Side-chain changes in a minibinder against an archaeal dephospho-CoA kinase

The target is the GTP-dependent dephospho-CoA kinase of Hyperthermus butylicus.

Target sequence: MYHLFHSRLCLPQGLRSLLAQRMPAAKLLPNDSAVAAYARHRRVVAVGDRVSETLIRHGVKPWVMVFDCVEARRDKTCPSIPEGYAILRTRNERSTVEPGAVEVIRKALRQGHTVVRVDGEEDLLALPALLYGDVGSVVLYGLPGKGVVAAAVNREAKLLAMRVLEFFEPC

Starting binder sequence: SEQSERDEAELAALIARYRAGDLDAKEQIKALLRRDMDRNEGTLLGQGLTRAQVAKLYRKLRNVILGTPPDADD

Folding the sequences together gives this model.
Amino acid sequence: MYHLFHSRLCLPQGLRSLLAQRMPAAKLLPNDSAVAAYARHRRVVAVGDRVSETLIRHGVKPWVMVFDCVEARRDKTCPSIPEGYAILRTRNERSTVEPGAVEVIRKALRQGHTVVRVDGEEDLLALPALLYGDVGSVVLYGLPGKGVVAAAVNREAKLLAMRVLEFFEPC
Amino acid sequence: SEQSERDEAELAALIARYRAGDLDAKEQIKALLRRDMDRNEGTLLGQGLTRAQVAKLYRKLRNVILGTPPDADD
Repeated sequence: MYHLFHSRLCLPQGLRSLLAQRMPAAKLLPNDSAVAAYARHRRVVAVGDRVSETLIRHGVKPWVMVFDCVEARRDKTCPSIPEGYAILRTRNERSTVEPGAVEVIRKALRQGHTVVRVDGEEDLLALPALLYGDVGSVVLYGLPGKGVVAAAVNREAKLLAMRVLEFFEPC
Repeated sequence: SEQSERDEAELAALIARYRAGDLDAKEQIKALLRRDMDRNEGTLLGQGLTRAQVAKLYRKLRNVILGTPPDADD
């Protein structure tokens, strides 16, 4: 299986604000009730602890969840993992997209009903989720202070993800 | 746009057929993506991309959608 990630990619200093731009097909969901209602009838890839917890609390089972919460830590907000979900583990350092993490995301997307536990930071993994996700699915991720972004996985989103990743540098 | 929405619906249906083994769907996916590239080229060039960069983006998109090996020389 081929993919576009040959080395670890690092987000250049100062470009995080550029990534905050909303994608053309994205929808901002302002509260938990809106998030749950939006997700209930869609194939969802949830990226982040908070959005994953919201979905599970409202009885919504995402196709894939990606979060960094570790139950053995003192963190008390880890999402509950539904029965029957596979658990895959990977490392992804802050401000990076690791090739190994991308491969785990791709495996999770192919099999579904899978949690990807991330040692490090998972937020940039929304980019490979958009790139490799099935057309017709949706990626949900948090935008601090704004709510949850719902980005439809389509041709336009995949092109945008590729263009965003071109700003990253091998490291 | 209405054309972009029709293309996305068509692409989703073609991908489903392709995964089921329909060889005609593979060629139709390629044709759809070439049409989309032609349609968007002017906009992408206006955003600062070269023709070579546009072609490379669409080759990557095609390879991701079809699950085929990267082809840097296409």

Nothing here is measured in a lab: every structure is a computer prediction, and every outcome is judged from the predicted interface.

The first variant, P69F, changes a proline in the binder's tail loop that rests against target Y2. It ranks about the same as the start, which remains the running best. The phenylalanine keeps Y2 and also reaches target R106, but the binder's helices lose some packing, which may offset the gain.

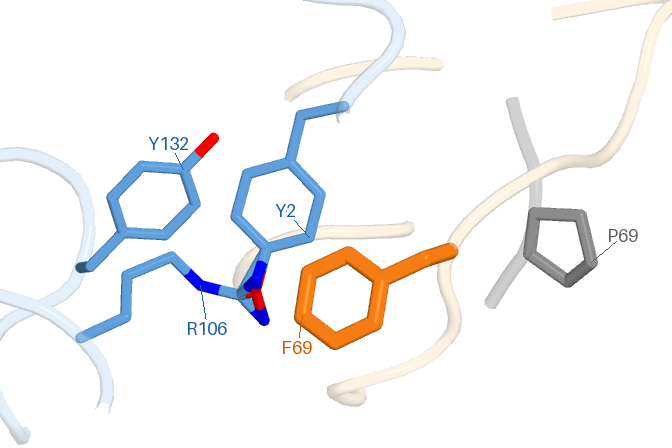
Close-up of P69F, with the old side chain in gray, the new one in orange, and target Y2, R106 and Y132 in blue. The close-ups each come from a single predicted structure, whose polar contacts are dashed; only those that persist from model to model count as bonds in the text.

E8S alters a glutamate in binder helix 1 that lies against target N154 and R155, forming a salt bridge with the arginine and a hydrogen bond to its backbone. This variant ranks worse. Serine only grazes target V135 and N154, and is probably too short to keep the link to R155.

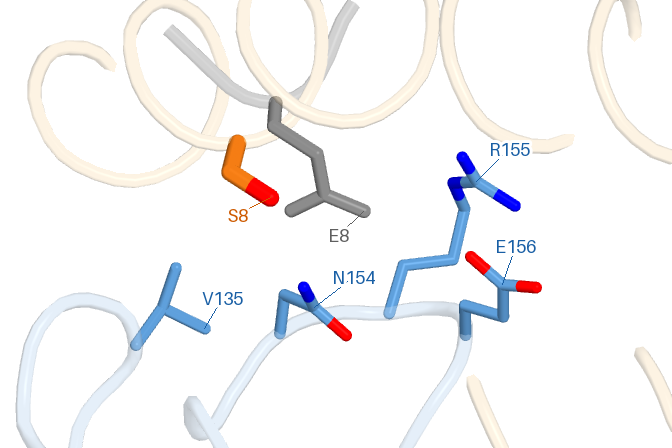
E8S beside target V135, N154, R155 and E156.

In binder helix 3, L61V replaces a leucine nestled among target K158, L159 and M162. The result ranks far worse, and the binder can no longer be placed on the target with confidence. Valine is shorter, branches next to the backbone and suits helices less well, so it plausibly fails to fill this patch.

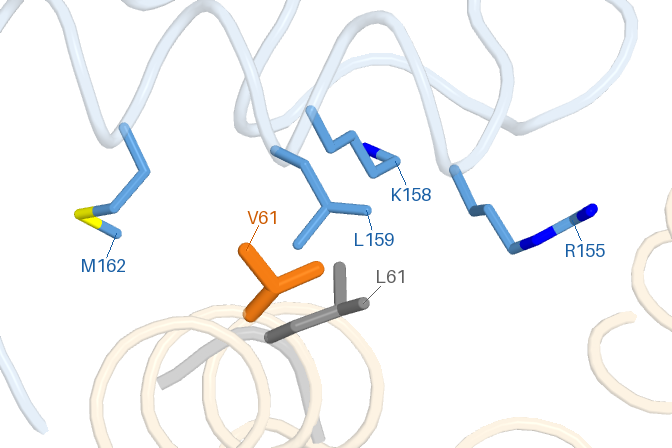
L61V with target R155, K158, L159 and M162.

D36I changes an aspartate in binder helix 2 that touches target R155 and pairs with its charge. It too ranks far worse. No reliable binding arrangement emerges, so there are no new contacts to interpret, but a likely cause is that isoleucine offers the arginine neither a charge nor a hydrogen bond.

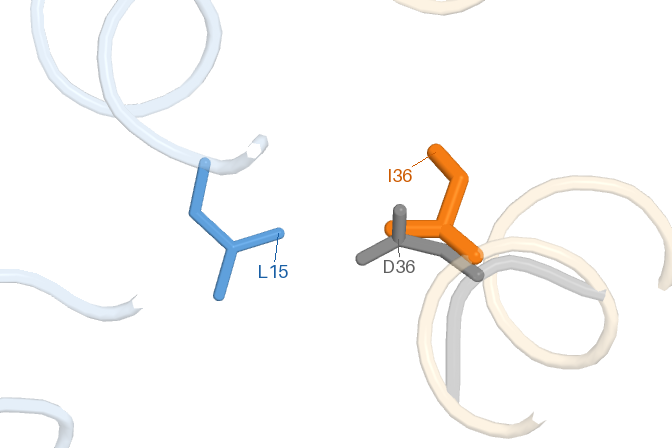
D36I, with the previous binder laid onto the variant's pose and target L15 drawn.

E8D shortens by one carbon the binder glutamate that meets target N154 and R155. The variant ranks better and becomes the running best. Aspartate keeps the N154 contact, the salt bridge and the hydrogen bond to the R155 backbone, while packing less against the arginine. No new contact explains the gain, though a less flexible side chain may hold the same bonds more steadily.

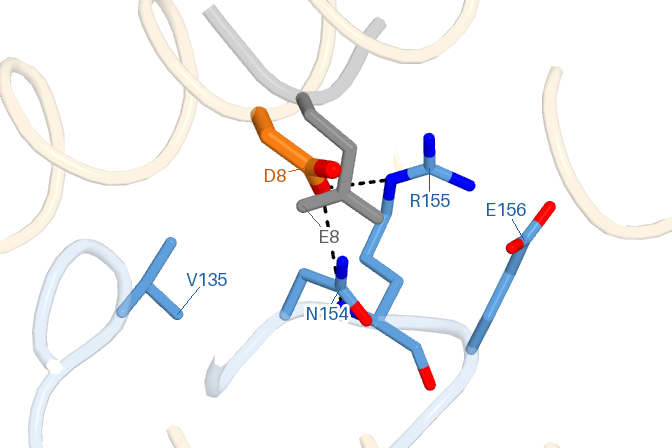
E8D among target V135, N154, R155 and E156.

With D8 carried forward, L61M returns to the binder leucine that sits on target K158, L159 and M162. The ranking is about level, so leucine stays. Methionine keeps those partners and adds target R155, although binder D8 loses some contacts, including its hydrogen bond to the target backbone. Set beside valine, this suggests that position 61 needs a hydrophobic side chain with enough reach.

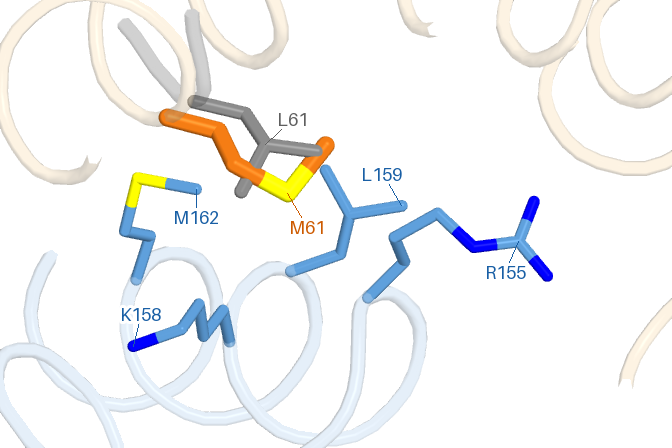
L61M with target R155, K158, L159 and M162.

One turn earlier in binder helix 3, L57F replaces a leucine touching target L159, M162 and R163. It makes little difference to the ranking and is not kept. The ring retains M162 and R163 and trades L159 for target E166, which also pairs with binder K56. The site seems to have room for a larger residue without rewarding it.

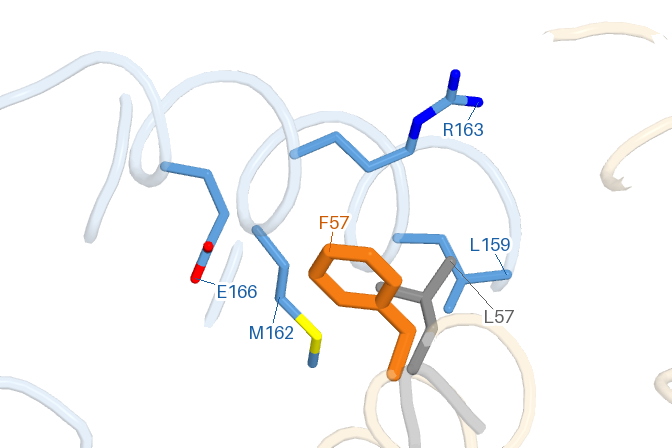
L57F beside target L159, M162, R163 and E166.

G67D puts an acid in the binder's tail loop, at a glycine with no consistent target contact. This ranks better, and the running best now carries E8D/G67D. The aspartate forms a salt bridge with target R106, which probably anchors a loose stretch of the binder by using a nearby positive charge.

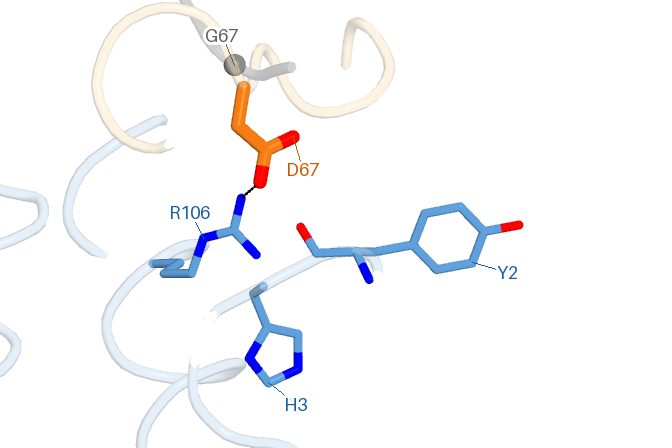
G67D with target Y2, H3 and R106.

N63A changes an asparagine in binder helix 3 that has no lasting partner on the target. The variant ranks better and takes over as the running best. Alanine has no such partner either; elsewhere, binder P69 settles against target Y2 and binder K60 loses a salt bridge to target E166. These shifts give no clear explanation, but alanine favors helices and may steady the one that presents binder L61 and V64.

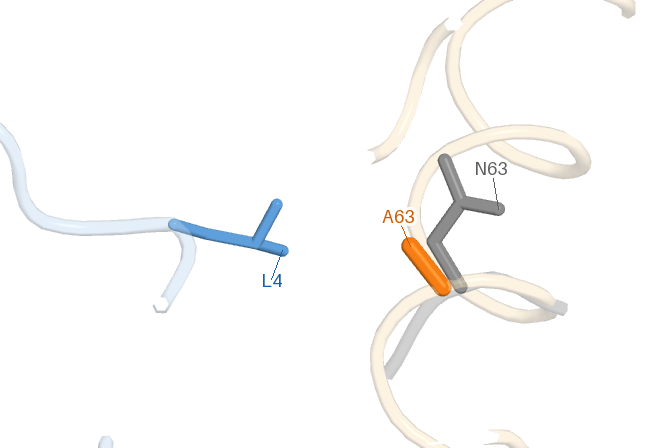
N63A near target L4.

In binder helix 1, I15T replaces an isoleucine that only brushes target V135 in the running best. It ranks slightly better and is kept, giving E8D/I15T/N63A/G67D. Threonine makes no regular target contact, while binder D7 gains packing against target R155 and binder P69 eases off target Y2. The isoleucine appears dispensable, but the cause of the small gain is unclear.

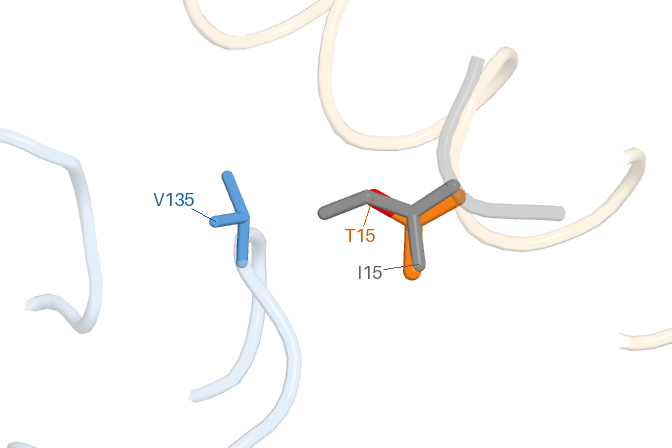
I15T near target V135.

P69W puts tryptophan in place of the binder's tail proline, which now just skims target Y2. The design ranks worse, so proline stays. The new ring lies against target Y2 and H3, and binder helix 3 gains some packing, while binder D7 loses its packing on target R155. As with phenylalanine here, added contact brings no benefit, and the bulkier ring may be harder for the loop to accommodate.

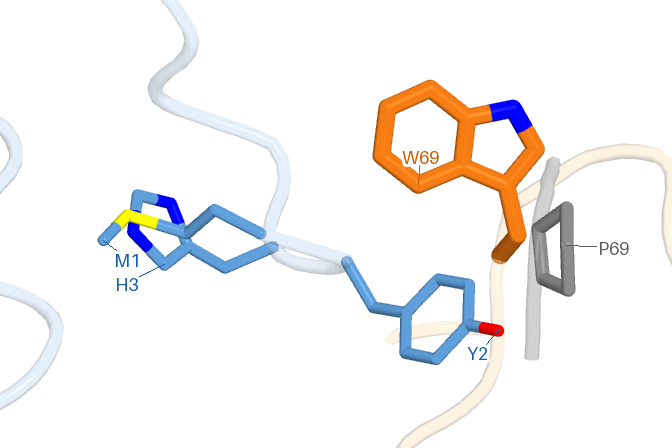
P69W with target M1, Y2 and H3.

D74Q removes the side-chain charge from the binder's C-terminal residue, which has no settled contact with the target. The ranking hardly moves, and the change is dropped. Glutamine also stays free of the target, and although contacts shift around target M1 and Y2, the tip of the tail seems to matter little.

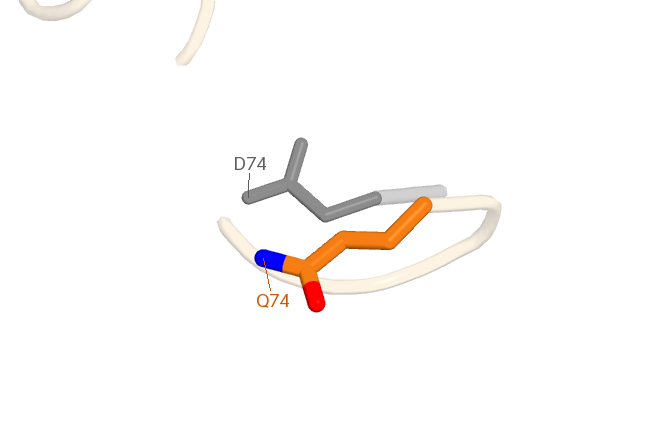
D74Q, with no target residue close enough to be drawn.

D8N swaps an acid for an amide at the binder aspartate that touches target V135 and N154, bridges to R155 and bonds to its backbone. It ranks about even with the running best, which keeps D8. Asparagine gives up the salt bridge but retains N154 and the backbone bond, and makes further hydrogen bonds with target R155 and E156. Size and hydrogen bonding therefore appear to count for more here than charge.

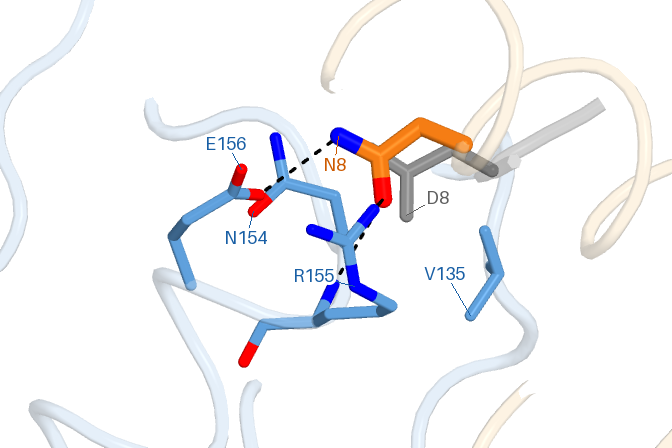
D8N among target V135, N154, R155 and E156.

D8I places a branched hydrophobic residue at the same binder position, where aspartate engages target V135, N154 and R155. This one ranks far worse. The prediction yields no trustworthy placement of the binder. Isoleucine's side chain cannot form hydrogen bonds, which fits the reading that this site needs a compact polar group able to reach the R155 backbone.

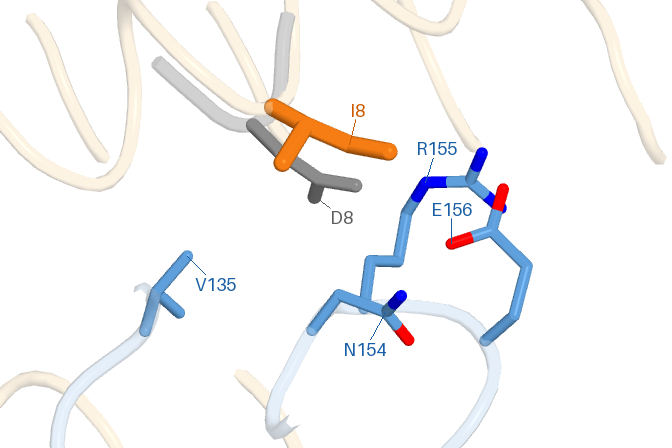
D8I with target V135, N154, R155 and E156.

V64K introduces a charge into binder helix 3, at a valine tucked against target L4, L131 and Y132. The variant ranks far worse. Lysine touches the same residues and also target M162, while binder D8 loses its hold on target N154 and the R155 backbone. Burying a charge among hydrophobic side chains is costly, and here it may unsettle the wider interface.

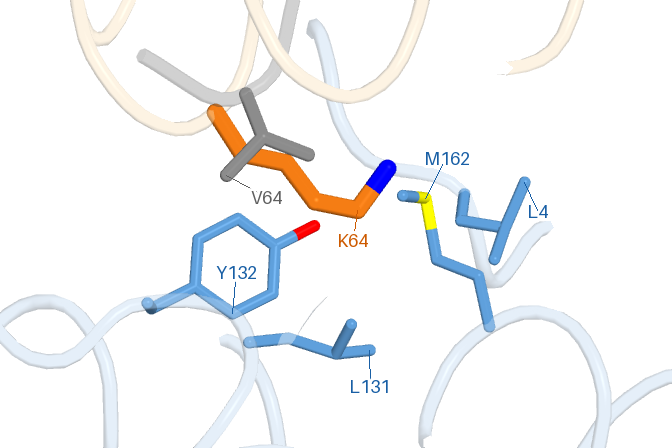
V64K beside target L4, L131, Y132 and M162.

D67H replaces the binder loop aspartate that pairs with target R106. It ranks worse and is set aside. Histidine leans on target M1 instead, the salt bridge disappears, and binder D8 loses its hydrogen bond to the backbone of target R155. With glycine and histidine both ranking below aspartate, the negative charge is the likely asset at position 67.

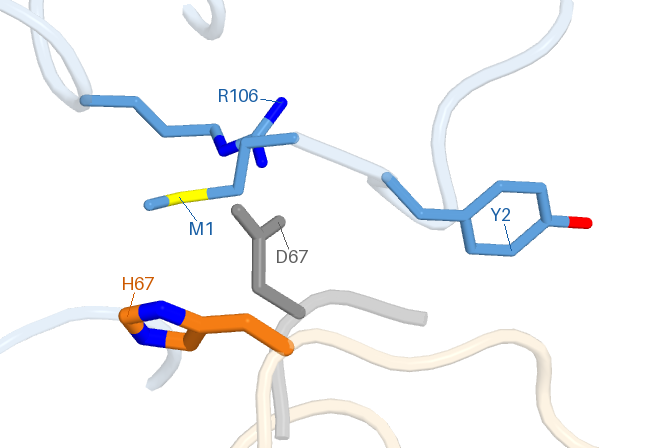
D67H with target M1, Y2 and R106.

The best design overall carries E8D/I15T/N63A/G67D. It ranks far better than the start, and its interface is predicted with confidence.

Final binder sequence: SEQSERDDAELAALTARYRAGDLDAKEQIKALLRRDMDRNEGTLLGQGLTRAQVAKLYRKLRAVILDTPPDADD

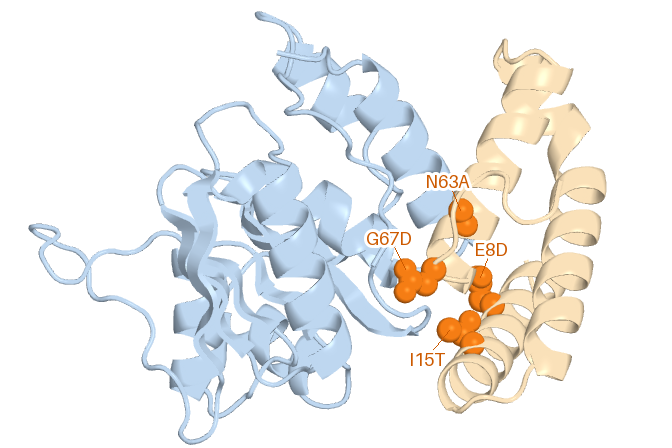
The whole final complex, with the target in pale blue, the binder in pale orange, and the side chains changed by E8D/I15T/N63A/G67D as orange spheres.

The predictions favor a binder that surrounds target R155 with polar partners: binder S4, D7, D8 and D36. Position 8 does best with aspartate or asparagine, ahead of the longer glutamate and the smaller serine, and position 36 is best left as aspartate on the evidence available. At the edge of the site, an acid at binder position 67 is favored for pairing with target R106. Binder R19 also pairs with target D134, and binder Q47 hydrogen bonds to target R163, though no variant tests either.

The predictions also favor a hydrophobic face on binder helix 3. Position 61 wants leucine or methionine against target K158, L159 and M162, position 64 suits valine against target L4, L131 and Y132, and position 57 accepts leucine or phenylalanine. Away from direct contact, alanine is preferred at binder position 63 and, slightly, threonine at 15. Large aromatic rings at binder position 69 bring no predicted benefit. The changes most to be avoided in the binder are a hydrophobic residue such as isoleucine at 8 or 36, a short branched one such as valine at 61, and a charged one such as lysine at 64.